Interviewer: The target is a TonB C-terminal domain-containing protein from Microvirga, possibly just one domain of it: MFVLMGAIPAQALSKSEKTALVGILVAQIARCYSPAPGQTEAAIIKLHLERNGSVADLQVLEPQPNSETNQAVIQAAERAIRRCAHFEIPAKFGASYDLWKRVTIQLGR

The starting binder is a nanobody, numbered sequentially along its chain: QVQLVESGGRLVQTGGSLRLSCAASGDTDSINVIGWFRQAPGKEREFVAAIVWSGGYTYYADSVAGRFTISRDNAKNTVALQMNSLKPEDTAIYYCAAVLSDGEYYRFGYWGQGTQVTVSS

How does it sit?

Designer: Every structure and every gain, loss or tie here is a computational estimate, not a measurement. The nanobody lies along a target helix. In CDR1, Asn32 hydrogen-bonds to the backbone of target Thr19, and Val33 meets target Gly23. In CDR2, Val52, Ser54, Tyr57 and Tyr59 follow that helix, while framework Phe47 covers its Ala30 and Arg31. CDR3 reaches target Val22 and the strand residues Ile44, Thr104 and Gln106. This design is our first reference.

Interviewer: Does Tyr57→Arg reduce binding to the target?

Designer: Yes, predicted binding drops sharply. Tyrosine rests against target Ile24 and Pro90, whereas the arginine variant finds no reliable pose. A flexible, charged side chain probably suits that nonpolar patch poorly.

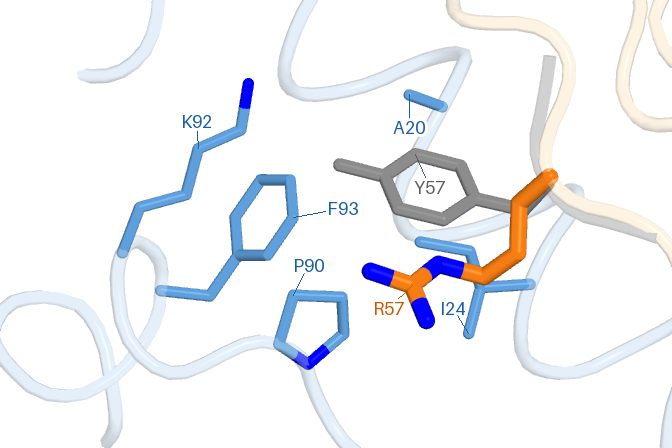
Tyr57→Arg overlaid on the earlier pose near target Ile24 and Pro90, with the old side chain gray, the new one orange and target residues blue. Dashes in these pictures mark polar contacts in a single prediction; the text follows the consensus of the predictions, so the two can differ.

Interviewer: Is the Tyr57→Phe variant a stronger binder?

Designer: No, it's predicted to be weaker. The ring still meets target Ile24 and Pro90. The missing hydroxyl apparently matters, though the contacts don't show why.

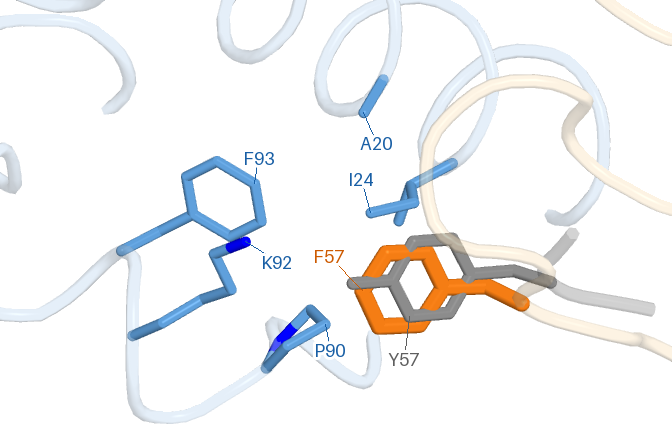
Tyr57→Phe beside target Ile24 and Pro90.

Interviewer: Would Val52→Met/Tyr59→Asn hurt the binder's grip?

Designer: Yes, the modelled grip weakens greatly, leaving no trustworthy pose. Val52 sits against target Ala20, Gly23 and Ile24, and Tyr59 spans target Ile24, Ala27, Gln28 and Arg31. Methionine may crowd the helix, or asparagine may cover too little of it.

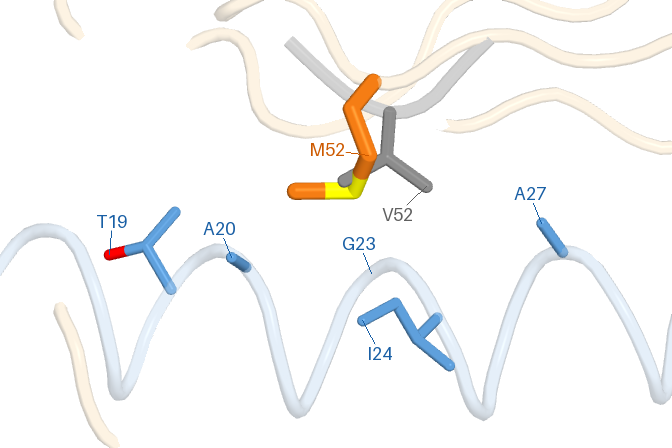
Val52→Met overlaid on the earlier pose near target Ala20, Gly23 and Ile24.

Interviewer: I'm worried Tyr106→Asn might wreck binding. Should I be?

Designer: No, it's expected to enhance it. This CDR3 tyrosine touches only target Val22. Asparagine keeps that contact, adds target Val26 and hydrogen-bonds to the backbone of target Thr104, although binder Tyr105 loses touch with that threonine. A small amide seems well suited to pairing with the strand. This becomes the reference.

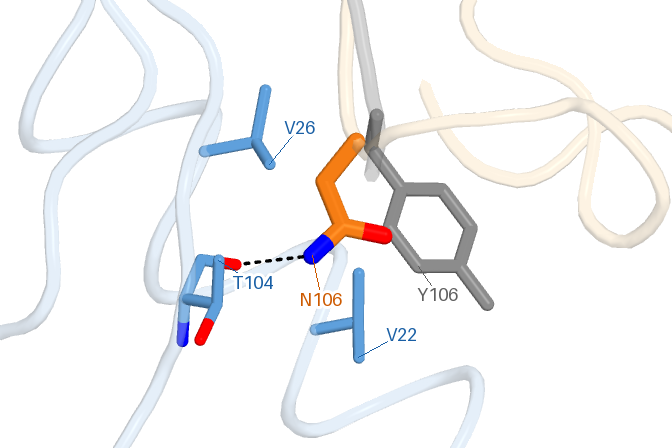
Tyr106→Asn among target Val22, Val26 and Thr104.

Interviewer: Val52→Ile/Asn106→Tyr/Arg107→Tyr would impair recognition of the target. True?

Designer: True, computed recognition is badly impaired, and the placement becomes uncertain. Replacing Arg107 removes a positive charge near target Arg109, but the variant also gives up asparagine's hydrogen-bonding amide and adds bulk against target Gly23. Their effects can't be separated.

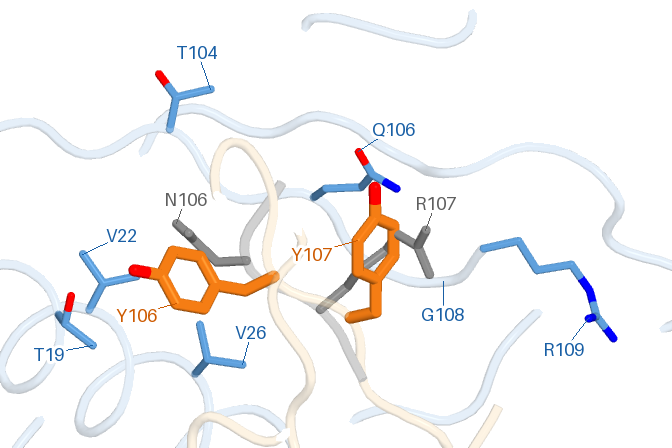
Asn106→Tyr and Arg107→Tyr near target Val22, Thr104 and Arg109.

Interviewer: Does Phe108→Asn reduce binding?

Designer: Yes, by a wide margin in the prediction. The CDR3 phenylalanine leans on target Val26, while asparagine only grazes target Gln106 and Arg109. The binder shifts, and its Ser54 leaves target Ala20, suggesting that this ring steadies the whole arrangement.

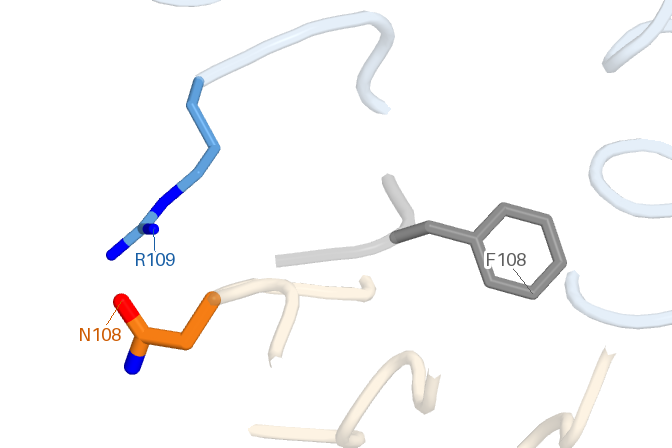
Phe108→Asn near target Arg109, with the old binder overlaid on the new pose.

Interviewer: Is the Tyr57→Ser variant a stronger binder?

Designer: No, it's computed to be far weaker. Serine loses target Ile24 and Pro90 and makes no lasting contact. It has a hydroxyl, but presumably lacks the ring's reach.

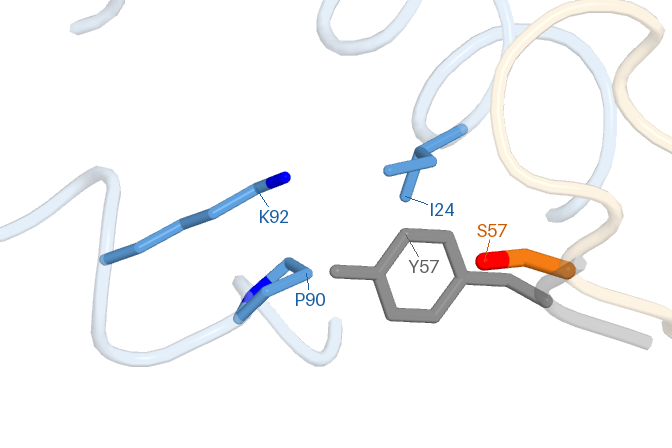
Tyr57→Ser near target Ile24, Pro90 and Lys92.

Interviewer: Would Ser101→Thr hurt the grip?

Designer: No, predicted binding holds about steady. Either residue at this CDR3 position touches target Thr19, so the extra methyl seems to add little. The reference keeps serine.

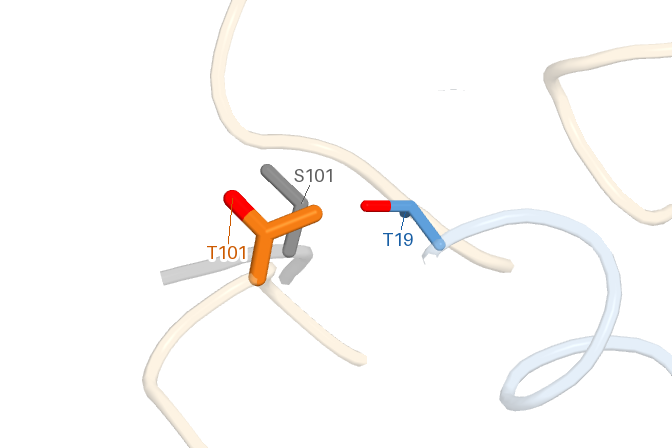
Ser101→Thr beside target Thr19.

Interviewer: Should I worry that Asn32→Phe/Tyr57→Ile/Arg107→Glu might wreck binding?

Designer: Yes, binding is predicted to worsen greatly, with no convincing pose. Glutamate could in principle complement target Arg109. However, phenylalanine lacks Asn32's hydrogen-bonding side chain beside target Thr19, and isoleucine removes the ring from target Ile24 and Pro90. The charge reversal can't be judged separately.

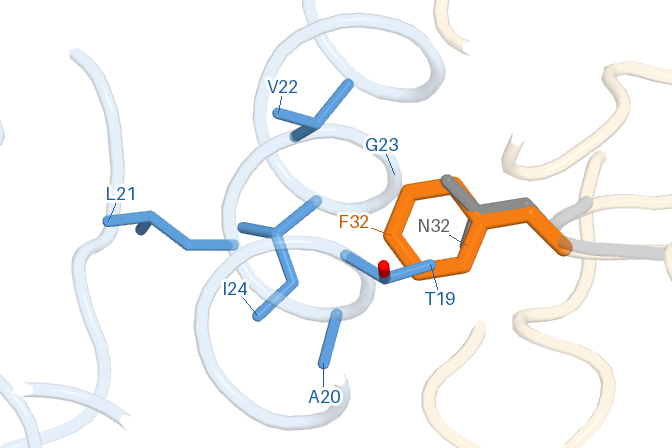
Asn32→Phe overlaid on the earlier pose near target Thr19, Val22 and Gly23.

Interviewer: Trp53→Leu/Ser54→Tyr/Tyr105→Asp would impair recognition. True?

Designer: Not true; modelled recognition improves. Ser54 touches just target Ala20, whereas tyrosine also covers target Ser16 and Glu17. Neither residue at 53 makes a steady contact, and Asp105 only brushes target Gln106, where tyrosine had rested. Broader coverage of the helix is a plausible explanation, but it isn't tested alone. All three changes enter the reference.

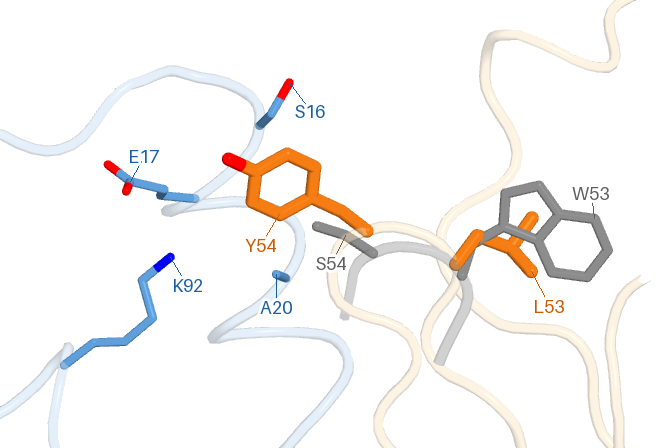
Ser54→Tyr and Trp53→Leu near target Ser16, Glu17 and Ala20.

Interviewer: Does Arg107→Trp reduce binding?

Designer: Yes, heavily, according to the prediction. In this reference, arginine lies against target Ala42 and Gln106. With tryptophan no dependable pose emerges, so perhaps the loop, as it stands, cannot seat the bulky ring.

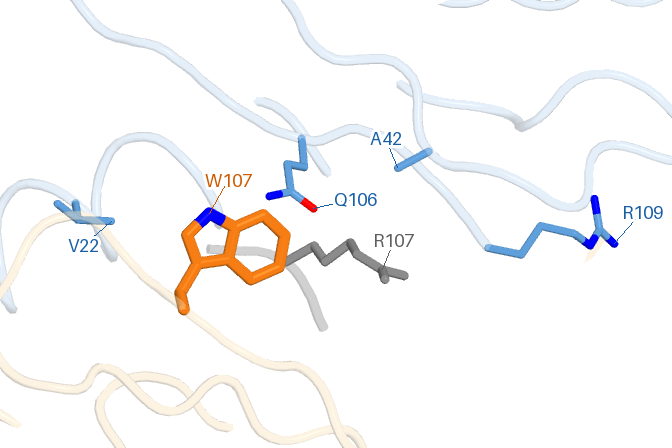
Arg107→Trp overlaid on the earlier pose near target Ala42, Gln106 and Arg109.

Interviewer: Is the Val52→Glu variant a stronger binder?

Designer: No, it's expected to be much weaker, and its position on the target is unresolved. Valine fits against target Ala20, Gly23 and Ile24. Glutamate would likely bury a charge there with nothing to balance it.

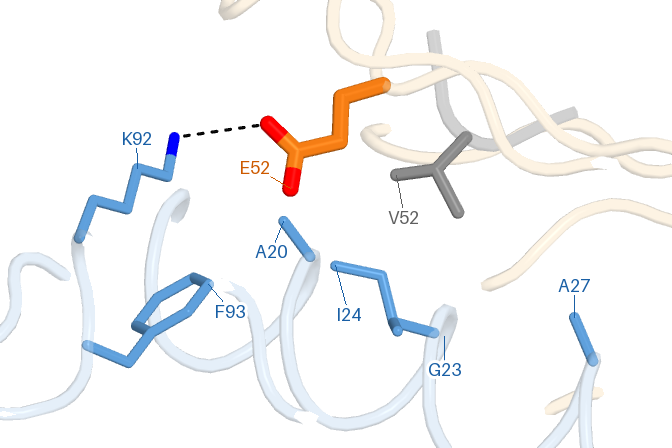
Val52→Glu near target Ala20, Gly23 and Ile24.

Interviewer: Would Asn106→Tyr hurt the grip?

Designer: Yes, the computed loss is large. Asparagine here hydrogen-bonds to the backbone of both target Thr104 and Gln106, while tyrosine keeps only the contact with target Val22. Binder Tyr54 also trades target Glu17 for Thr19. This supports the idea that pairing with the strand is worth more here than bulk.

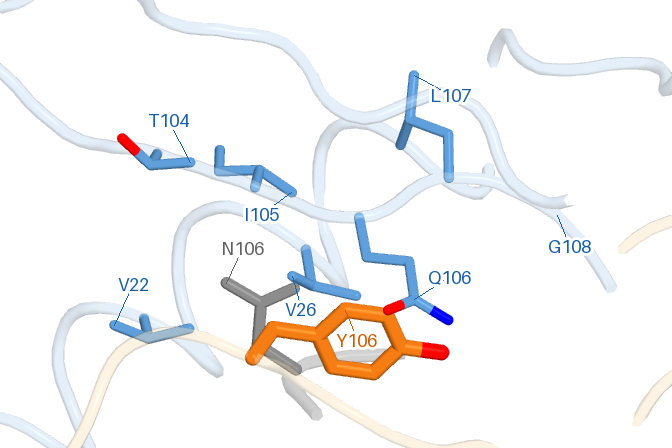
Asn106→Tyr beside target Val22, Thr104 and Gln106.

Interviewer: I'm worried Ala50→Ile/Tyr57→His/Asn106→Gly might wreck binding. Should I be?

Designer: Yes, predicted binding falls steeply, and no pose is credible. Ala50, in CDR2, only skims target Ala27, so isoleucine might either fill a gap or clash. Histidine offers target Ile24 and Pro90 a smaller, more polar ring, and glycine removes the amide beside the strand. Any of them could contribute.

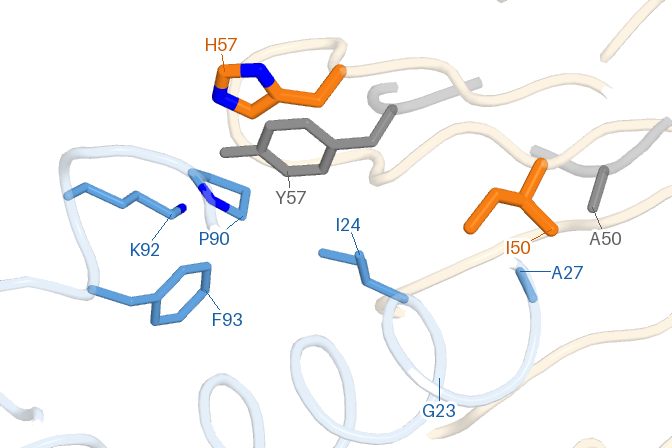
Tyr57→His and Ala50→Ile near target Ile24, Ala27 and Pro90.

Interviewer: Asp105→Tyr/Arg107→Trp would impair recognition. True?

Designer: Not true; recognition is predicted to improve, and this becomes the reference. Where aspartate hardly reaches target Gln106, Tyr105 settles on target Ile44 and Thr104. Where arginine meets target Ala42 and Gln106, Trp107 nestles among target Val26, Ile29, Ala30, Tyr33, Gln106, Leu107 and Gly108, a largely nonpolar site between helix and strand.

The same tryptophan fares badly alongside Asp105, so Tyr105 may position the loop to let it in. A change's value can depend on its neighbours.

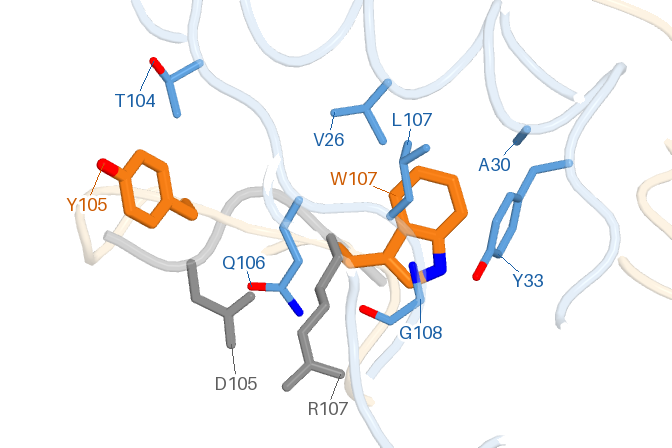
Arg107→Trp and Asp105→Tyr among target Val26, Ala30, Tyr33, Thr104 and Leu107.

Interviewer: Does Phe108→Leu reduce binding?

Designer: Yes, the modelled reduction is severe. Leucine leaves target Val26 for Arg109. Binder Glu104 picks up target Gln106, but Trp107 loses target Tyr33, Gln106 and Leu107. Being hydrophobic seems insufficient, and the phenyl ring may brace the neighbouring tryptophan.

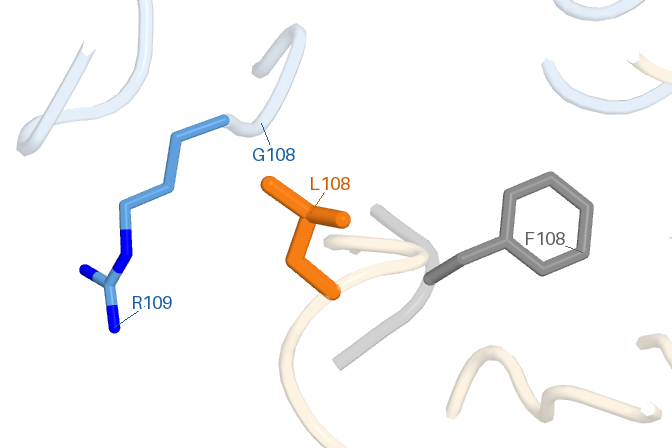
Phe108→Leu near target Gly108 and Arg109, with the old binder overlaid on the new pose.

Interviewer: Is the Phe108→Gly variant a stronger binder?

Designer: No, it's predicted to be far weaker. Glycine gives up target Val26 and scarcely meets target Arg109. Binder Tyr105 gains target Val22, but Trp107 suffers the same losses as with leucine, again suggesting that Phe108 supports the loop.

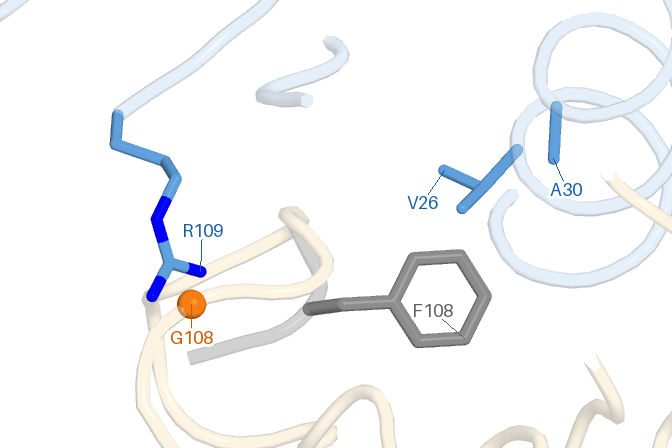
Phe108→Gly near target Val26, Ala30 and Arg109.

Interviewer: Would Tyr57→Arg hurt the grip of the current reference?

Designer: Yes, it's expected to weaken it greatly. This time arginine does lie against target Ile24 and Pro90, and binder Asn106 gains target Val22. The contacts alone don't explain the drop, but touching the same residues needn't mean matching a flat ring's fit.

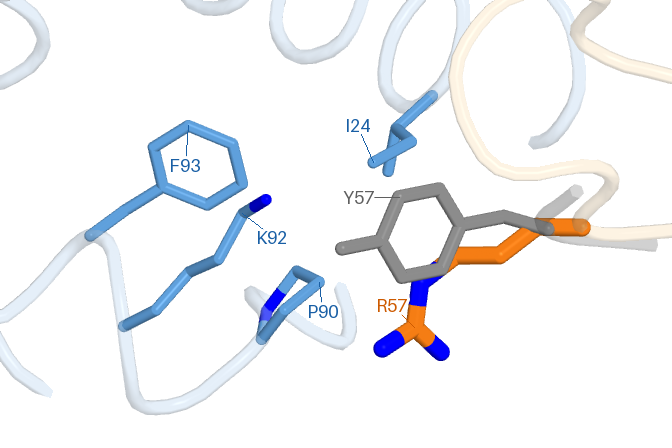
Tyr57→Arg beside target Ile24, Pro90 and Lys92.

Interviewer: Should I worry that Tyr54→Trp/Tyr57→His/Tyr110→Gly might wreck binding?

Designer: Yes, to a degree: binding is predicted to worsen. Trp54 still covers target Ser16, Glu17 and Ala20, and His57 keeps target Ile24 and Pro90. Neither residue at CDR3 position 110 steadily touches the target, and binder Tyr59 gains target Arg31. The contacts reveal no cause, though the other results at 57 make histidine a suspect.

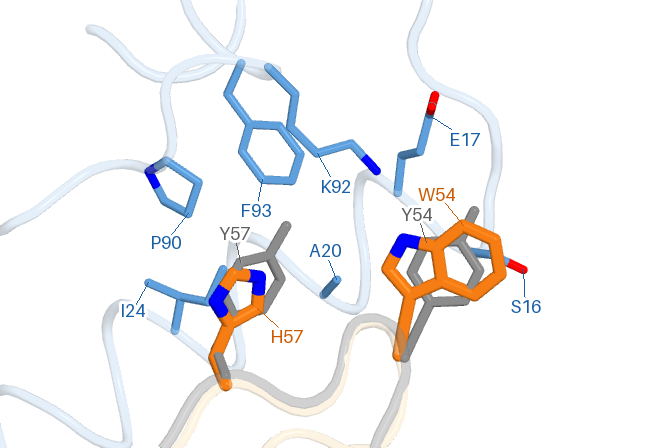
Tyr54→Trp and Tyr57→His near target Glu17, Ala20, Ile24 and Pro90.

Interviewer: Which design comes out best overall?

Designer: The reference carrying Trp53→Leu/Ser54→Tyr/Tyr106→Asn/Arg107→Trp, with position 105 back at its original tyrosine. It is predicted to bind far better than the start, and its interface is modelled with confidence.

Its sequence is: QVQLVESGGRLVQTGGSLRLSCAASGDTDSINVIGWFRQAPGKEREFVAAIVLYGGYTYYADSVAGRFTISRDNAKNTVALQMNSLKPEDTAIYYCAAVLSDGEYNWFGYWGQGTQVTVSS

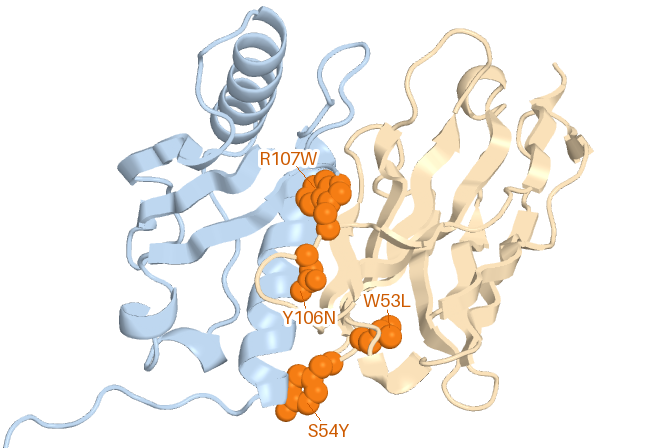
The whole final complex, with the target pale blue, the binder pale orange and side chains that differ from the start as orange spheres.

Interviewer: So what does this target want from a binder?

Designer: The predictions favor close, mostly nonpolar coverage of the target helix from Ser16 to Arg31. On the binder, that means compact Val52 against target Gly23, Tyr57 over target Ile24 and Pro90, and Tyr59 further along. Asn32 supplies a backbone hydrogen bond, Phe47 covers the far end and Tyr54 the near end, though these three and Tyr59 are never tested singly.

In CDR3, they favor Trp107 between helix and strand, accompanied by Tyr105 on the strand and Phe108 on target Val26. Position 106 does better with a small amide than with tyrosine, although its backbone hydrogen bonds show up in earlier references and not in the final interface.

They argue against charge at 52 or 57, against giving up Tyr57 even for phenylalanine, against shrinking Phe108, and against pairing Trp107 with Asp105.